# Nanobody design against a Lachnospiraceae sigma-70 region 4 domain protein

The target was an RNA polymerase sigma-70 region 4 domain-containing protein from Lachnospiraceae, possibly just one domain of it. The site lay on helices presenting a mix of charged, polar and hydrophobic side chains.

Target sequence: MEKNYKYYIENSLKSEKGIVKKRLLKWGGALNMCDMRQEEINRIKRTCENTVKIYSQNFMDIEHTTVRNFEKIKNEFEKEIERLYLDIENIIKEKRIMDEYIKELIPIEQEFLYLKYRKGYDFNFVAMKMNVSRSQVFRIKDAAIDNLIEIIKNHENEIF

Starting nanobody (VHH, 122 residues): QVQLQESGGGLVQAGGSLRLSCAASGTSYSILTMGWYRQAPGKEREFVATILLVTTTNYADSVKGRFTISRDNAKNTVYLQMNSLKPEDTAVYYCAVEAYPRGGDDDEPTYWGQGTQVTVSS

Predicted structure:
Amino acid sequence: MEKNYKYYIENSLKSEKGIVKKRLLKWGGALNMCDMRQEEINRIKRTCENTVKIYSQNFMDIEHTTVRNFEKIKNEFEKEIERLYLDIENIIKEKRIMDEYIKELIPIEQEFLYLKYRKGYDFNFVAMKMNVSRSQVFRIKDAAIDNLIEIIKNHENEIF
Amino acid sequence: QVQLQESGGGLVQAGGSLRLSCAASGTSYSILTMGWYRQAPGKEREFVATILLVTTTNYADSVKGRFTISRDNAKNTVYLQMNSLKPEDTAVYYCAVEAYPRGGDDDEPTYWGQGTQVTVSS
């Protein structure tokens, strides 16, 4: 199931519209992706704390080697935590870039992108929330995507 | 809700140094950008420095080379090392954080500390 979903997404992103859709999916999912990384950080911290507790309670070896091995394990936990914080930093930087681009759109296009990509609603529910017909929501989507493509091209040297 | 506790302010002679600290706490929030602003008497609050999580920092031109921002993510604490202090640096320094509610649906509101006084005598 995940493999089929990834294949579908990759094929749909081969055009200019596909590239922008990928960026919108990342933009809309950015805070959830950060939450997932923070949850992993929390799990690693708990594992590290438990490891420290086990060593301190069951320490039978007074040799310097045992102390050095403990510090090595702790350092590896700290490295992984730092990598996860760097991931979050990069996700937030990209989200903030897209926030500024989306602000250049007219309000109805911004509302559509928020409902579709941030809230994750299907098109019928988006149409209901915006109080427009289903065909109107698709026209708004097409305009939003086309305008966003031009905004990105205007701001970035290497386009697509 | 995010709570901020600043410390490290005080009186110092020109050319001296101070280190400000600000610890952030909140059970339902992810702390993203942390930073410092300052307000001198009769002036508007001005930007001093920010750090996003790890490496991304920004400084006001007036403090570049003299001030260094850093943070300890394990403690959710941001530091401002202020060197080569001048009388012009005299102000109330405010800690600020941008945070979002975990599992929430929205924006990264800014939360402010109560401020700590820094006074640089000539």

Nothing was measured experimentally; all structures and binding effects were computational predictions. Numbering runs sequentially along each chain, not by an antibody scheme. Swaps always refer to the nanobody, and each step was built on and compared with the current lead, initially the starting design.

## Step 1: R102L

With R102L, predicted affinity fell sharply. In CDR3, R102 had only grazed target D35 and E39, yet the leucine variant could not be placed reliably. Losing a positive charge near those acids may have mattered, but such light contact did not explain so large a drop.

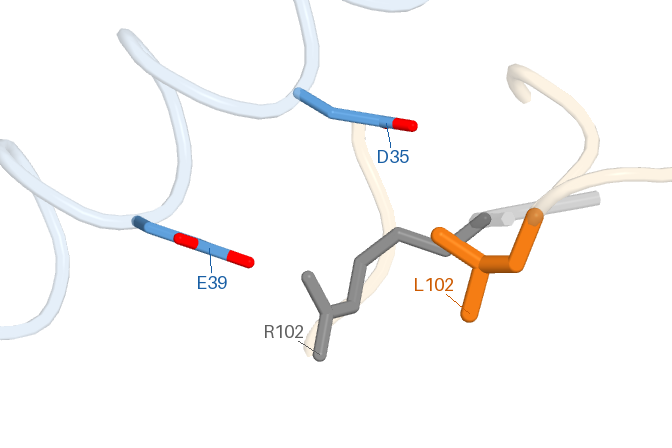
R102L beside target D35 and E39, with the old side chain gray, the new one orange and target residues blue. Only one of the repeated predictions is pictured each time, with dashes for its possible hydrogen bonds; the text goes by what most predictions agree on, which may be fewer bonds.

## Step 2: S30I

S30I raised predicted affinity and became the current lead. The CDR1 serine had merely brushed target D35, whereas isoleucine packed against target C34 and Q38. The larger nonpolar side chain probably covered surface that serine left open. Nanobody Y100 also gained a hydrogen bond to the backbone of target L31.

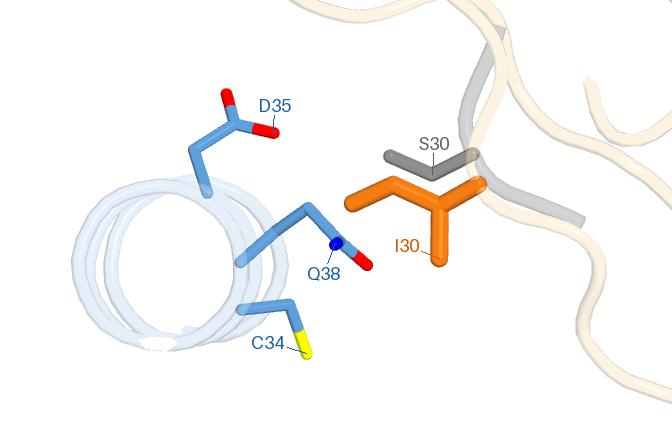
S30I with target C34, D35 and Q38.

## Step 3: L52F/Y100R/R102S

Predicted affinity fell with L52F/Y100R/R102S, and the swaps were dropped. In CDR2, F52 kept leucine's packing on target E89, I92 and K93 and added R96. In CDR3, R100 formed a salt bridge with target D35 but lost tyrosine's packing on target L31. S102 gave up the salt bridges to target D35 and E39 that R102 made in the current lead. The pose shifted, and this step alone could not apportion the loss.

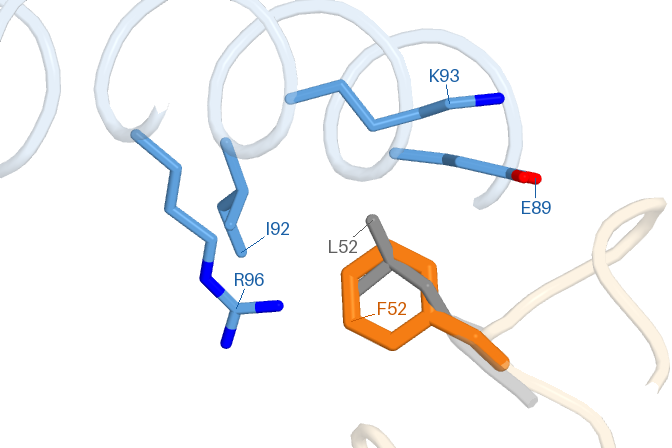
L52F with target E89, I92, K93 and R96.

## Step 4: L32I/Y100Q/R102K

L32I/Y100Q/R102K brought a steep fall in predicted affinity. No dependable pose emerged, so the new contacts were unknown. The swaps altered CDR1's L32, which had packed on target I92, along with both CDR3 side chains bonded to target D35. Even the conservative ones changed branching or reach.

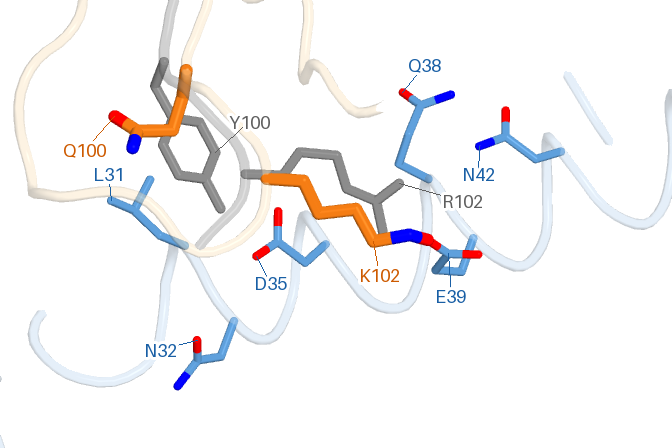
R102K and Y100Q with target L31, D35, Q38 and E39.

## Step 5: I30T/L32I/T55D

Predicted affinity also dropped heavily for I30T/L32I/T55D, whose placement was uncertain. Both CDR1 packing residues changed, and CDR2's T55 had been hydrogen bonded to target E89. Aspartate could repel that glutamate, though no swap was isolated.

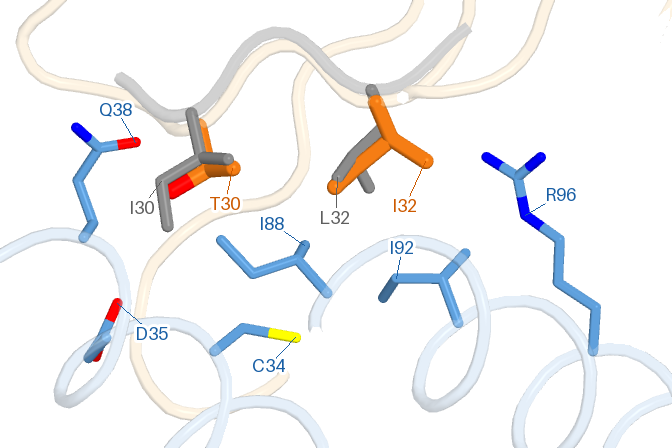
I30T and L32I, laid onto the earlier design's pose, with target C34, Q38 and I92.

## Step 6: I30V/G103E/D106G

After I30V/G103E/D106G, predicted affinity fell a long way. The shorter V30 lost the packing on target C34 and Q38. In CDR3, G103 had lightly touched target D35, but E103 found no lasting contact, perhaps because of like charges. G106 lost aspartate's salt bridge to target R118. Any of these could have contributed.

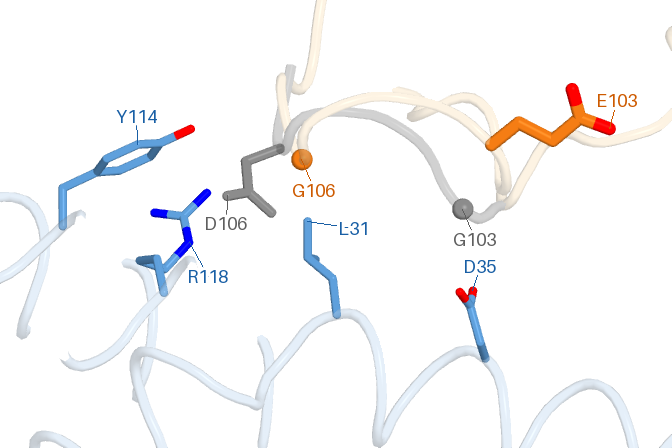
D106G and G103E with target L31, D35, Y114 and R118.

## Step 7: T33I/L52W/R102S

T33I/L52W/R102S lowered predicted affinity. W52 extended leucine's packing to target R96, but I33 in CDR1 could not make threonine's hydrogen bond to that arginine. S102 again lost the bridges to target D35 and E39, and CDR3's bridges to target K95 and K119 disappeared. The polar losses may have outweighed the added packing.

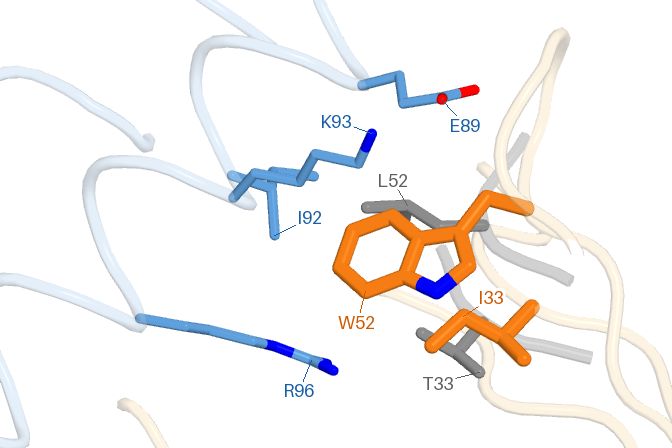
L52W and T33I with target E89, I92, K93 and R96.

## Step 8: Y100R

Y100R alone left predicted affinity about level, so the current lead stayed. Arginine still packed on target L31 and turned the hydrogen bond with target D35 into a salt bridge. However, the bond to that leucine's backbone was lost, as was the bridge from nanobody E108 to target K95. Gains and losses apparently cancelled.

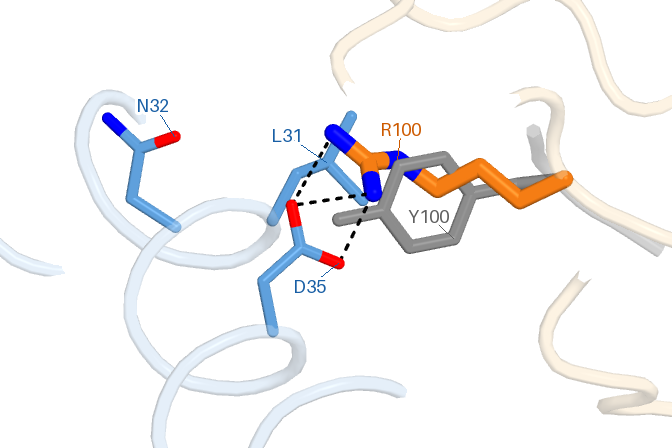
Y100R with target L31, N32 and D35.

## Step 9: L52F/Y100R

Predicted affinity rose with L52F/Y100R, and both swaps entered the current lead. The broader F52 added packing on target R96. R100 bridged to target D35 while keeping both the packing and the backbone hydrogen bond at target L31. Framework N73 and N76 gained hydrogen bonds to target E82 and Y85, respectively, although nanobody T33 and E98 let go of target R96.

Comparison with step 8 credited L52F, at least alongside R100. Comparison with step 3 showed that R102S was costly in this background.

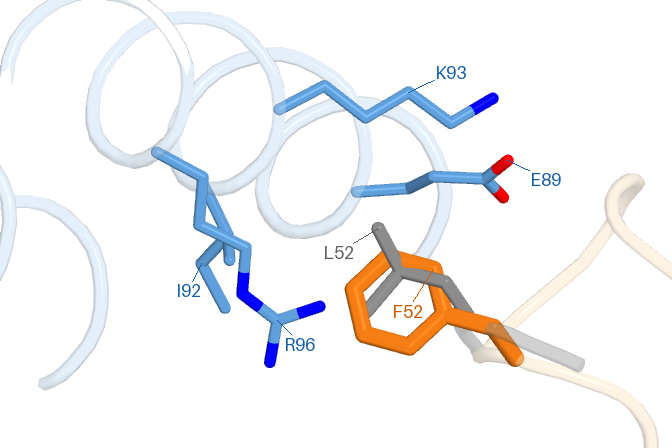
L52F with target E89, I92, K93 and R96.

## Step 10: I30R/L32F

The pair I30R/L32F sent predicted affinity sharply down. R30 exchanged packing on target C34 and Q38 for packing on target L31 and a salt bridge to target D35. F32 reached target I88 as well as I92. Meanwhile, nanobody L53 and N76 lost their hold on target Y85, suggesting that the added bulk disturbed the neighbouring fit.

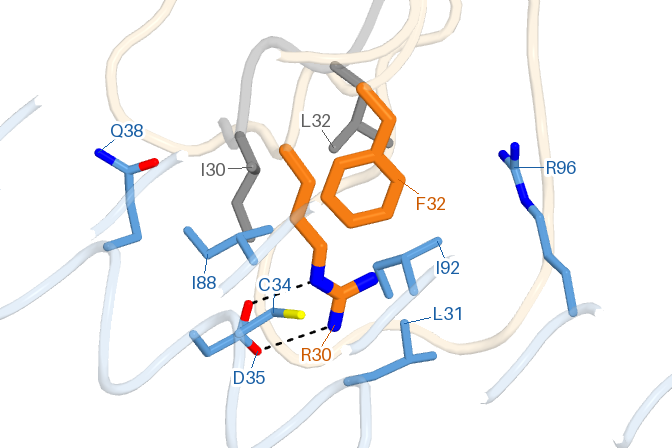
I30R and L32F with target C34, D35, Q38, I88 and I92.

## Step 11: V54N/T55N/T56N

For V54N/T55N/T56N, predicted affinity fell steeply, leaving no trustworthy pose. In CDR2, V54 had packed on target E82, Y85 and L86, and the whole stretch had hydrogen bonded to target E89. Asparagine can make hydrogen bonds too, but it may have lacked the nonpolar surface and backbone preferences of these branched residues.

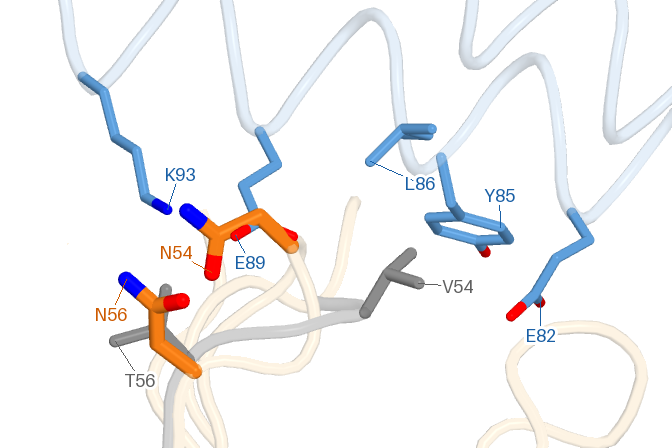
V54N and T56N, laid onto the earlier design's pose, with target E82, Y85, L86, E89 and K93.

## Step 12: R100V

R100V by itself caused a large fall in predicted affinity. Valine scarcely reached target L31 and lost the hydrogen bond to its backbone, as well as the salt bridge to target D35. Nanobody R102 picked up a bridge to that aspartate without rescuing the design. Since tyrosine and arginine had both served at 100, the position seemed to need reach and a hydrogen bond donor.

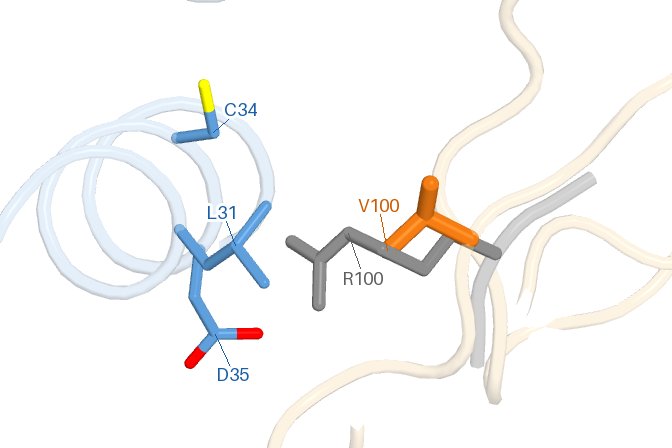
R100V with target L31, C34 and D35.

## Step 13: L32N/L53F/G103A

Predicted affinity fell far with L32N/L53F/G103A. The polar N32 lost leucine's packing on target I92, and A103 lost glycine's backbone hydrogen bond to target D35. In CDR2, F53 added target I92 to its contacts with target Y85, I88 and E89, which apparently did not compensate.

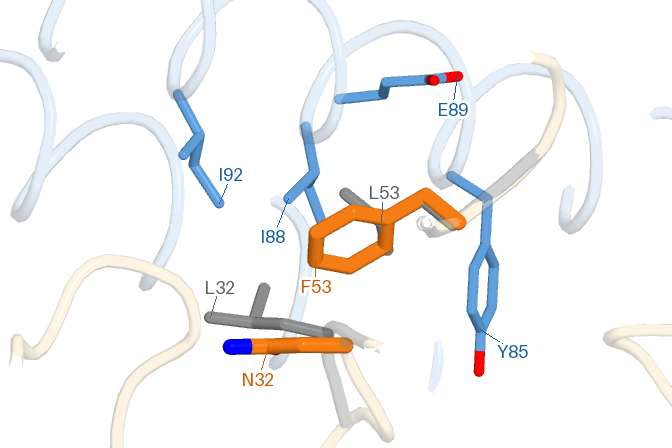
L53F and L32N with target Y85, I88, E89 and I92.

## Step 14: L32N/L53Y/T56G

L32N/L53Y/T56G likewise produced a large drop in predicted affinity. The nanobody adopted a different pose, in which neither its N32 nor its Y53 kept steady target contact. G56 had lost threonine's hydrogen bonds to target E89 and K93. Changing these adjacent anchors together probably undermined the original binding mode.

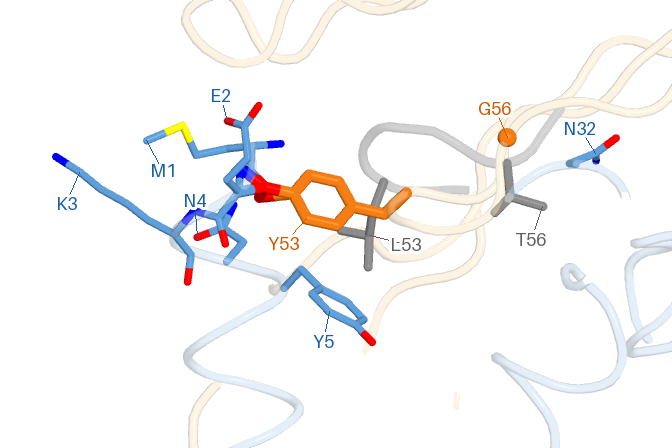
L53Y and T56G, with the old binder laid onto the new pose, beside target M1 through Y5 and N32.

## Step 15: S28G/R102L/D107Y

With S28G/R102L/D107Y, predicted affinity rose, and this became the current lead. R102 had packed on target Q38 and bridged to target E39, whereas L102 packed on target D35 and Q38. Positions 28 in CDR1 and 107 in CDR3 made no consistent target contact before or after.

R102L had fared badly in step 1. Here R100 supplied a positive charge at target D35, perhaps freeing position 102 for packing, but the other swaps may have acted indirectly and none could be credited alone.

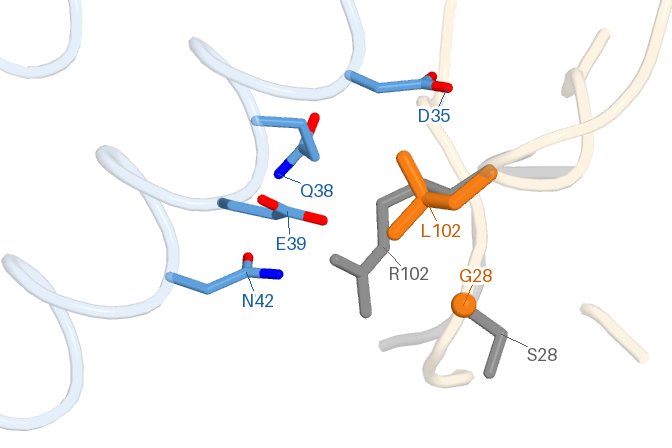
R102L and S28G with target D35, Q38, E39 and N42.

## Step 16: L32H/F52M

Predicted affinity fell sharply with L32H/F52M. H32 still packed on target I92, though with a more polar side chain, and M52 no longer reached target R96. Framework hydrogen bonds to target K45, E82 and Y85 also vanished, suggesting that the effects spread beyond the swapped positions.

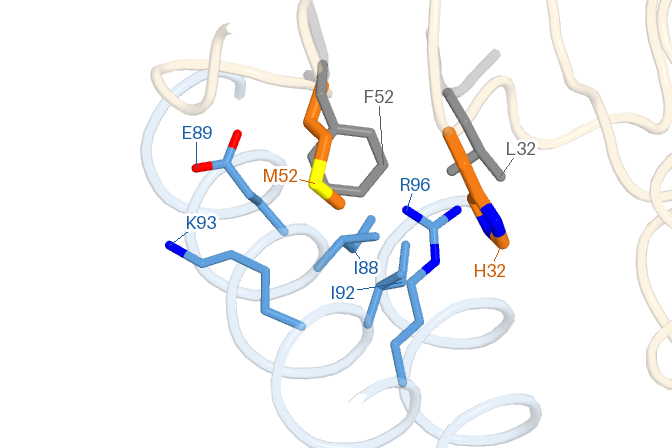
F52M and L32H with target E89, I92, K93 and R96.

## Final design and what the target favors

The best design came from step 15 and carried S28G/S30I/L52F/Y100R/R102L/D107Y. Its predicted affinity was far above that of the start, and its interface was modelled with confidence.

Final sequence: QVQLQESGGGLVQAGGSLRLSCAASGTGYIILTMGWYRQAPGKEREFVATIFLVTTTNYADSVKGRFTISRDNAKNTVYLQMNSLKPEDTAVYYCAVEARPLGGDDYEPTYWGQGTQVTVSS

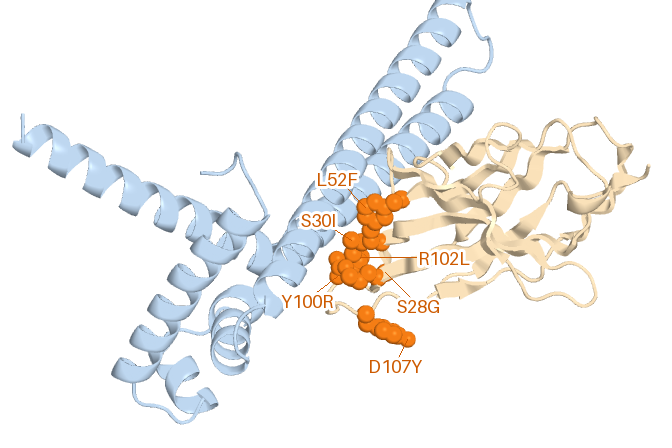
The final complex, with the target pale blue, the nanobody pale orange and side chains that differ from the start as orange spheres.

The predictions favored nonpolar packing from CDR1 and CDR2: isoleucine at 30 against target C34 and Q38, leucine at 32 against target I92, and phenylalanine at 52 reaching target R96. They also favored keeping L53 and V54 on target Y85, with T55 and T56 hydrogen bonded to target E89. Framework N73, A74 and N76 extended the interface to target K45, E82 and Y85.

In CDR3, the models preferred a long hydrogen bond donor at 100, facing target L31 and D35, with arginine doing well alongside F52. They retained glycine at 103, and acids at 105, 106 and 108 near target K95, R96 and R118. Leucine at 102 was favored only in the final combination.

The predictions argued against a short nonpolar side chain at 100, serine at 102, and recasting the 54–56 stretch as asparagines. Every variant that replaced L32 or I30 also had much lower predicted affinity, although those swaps always came with others.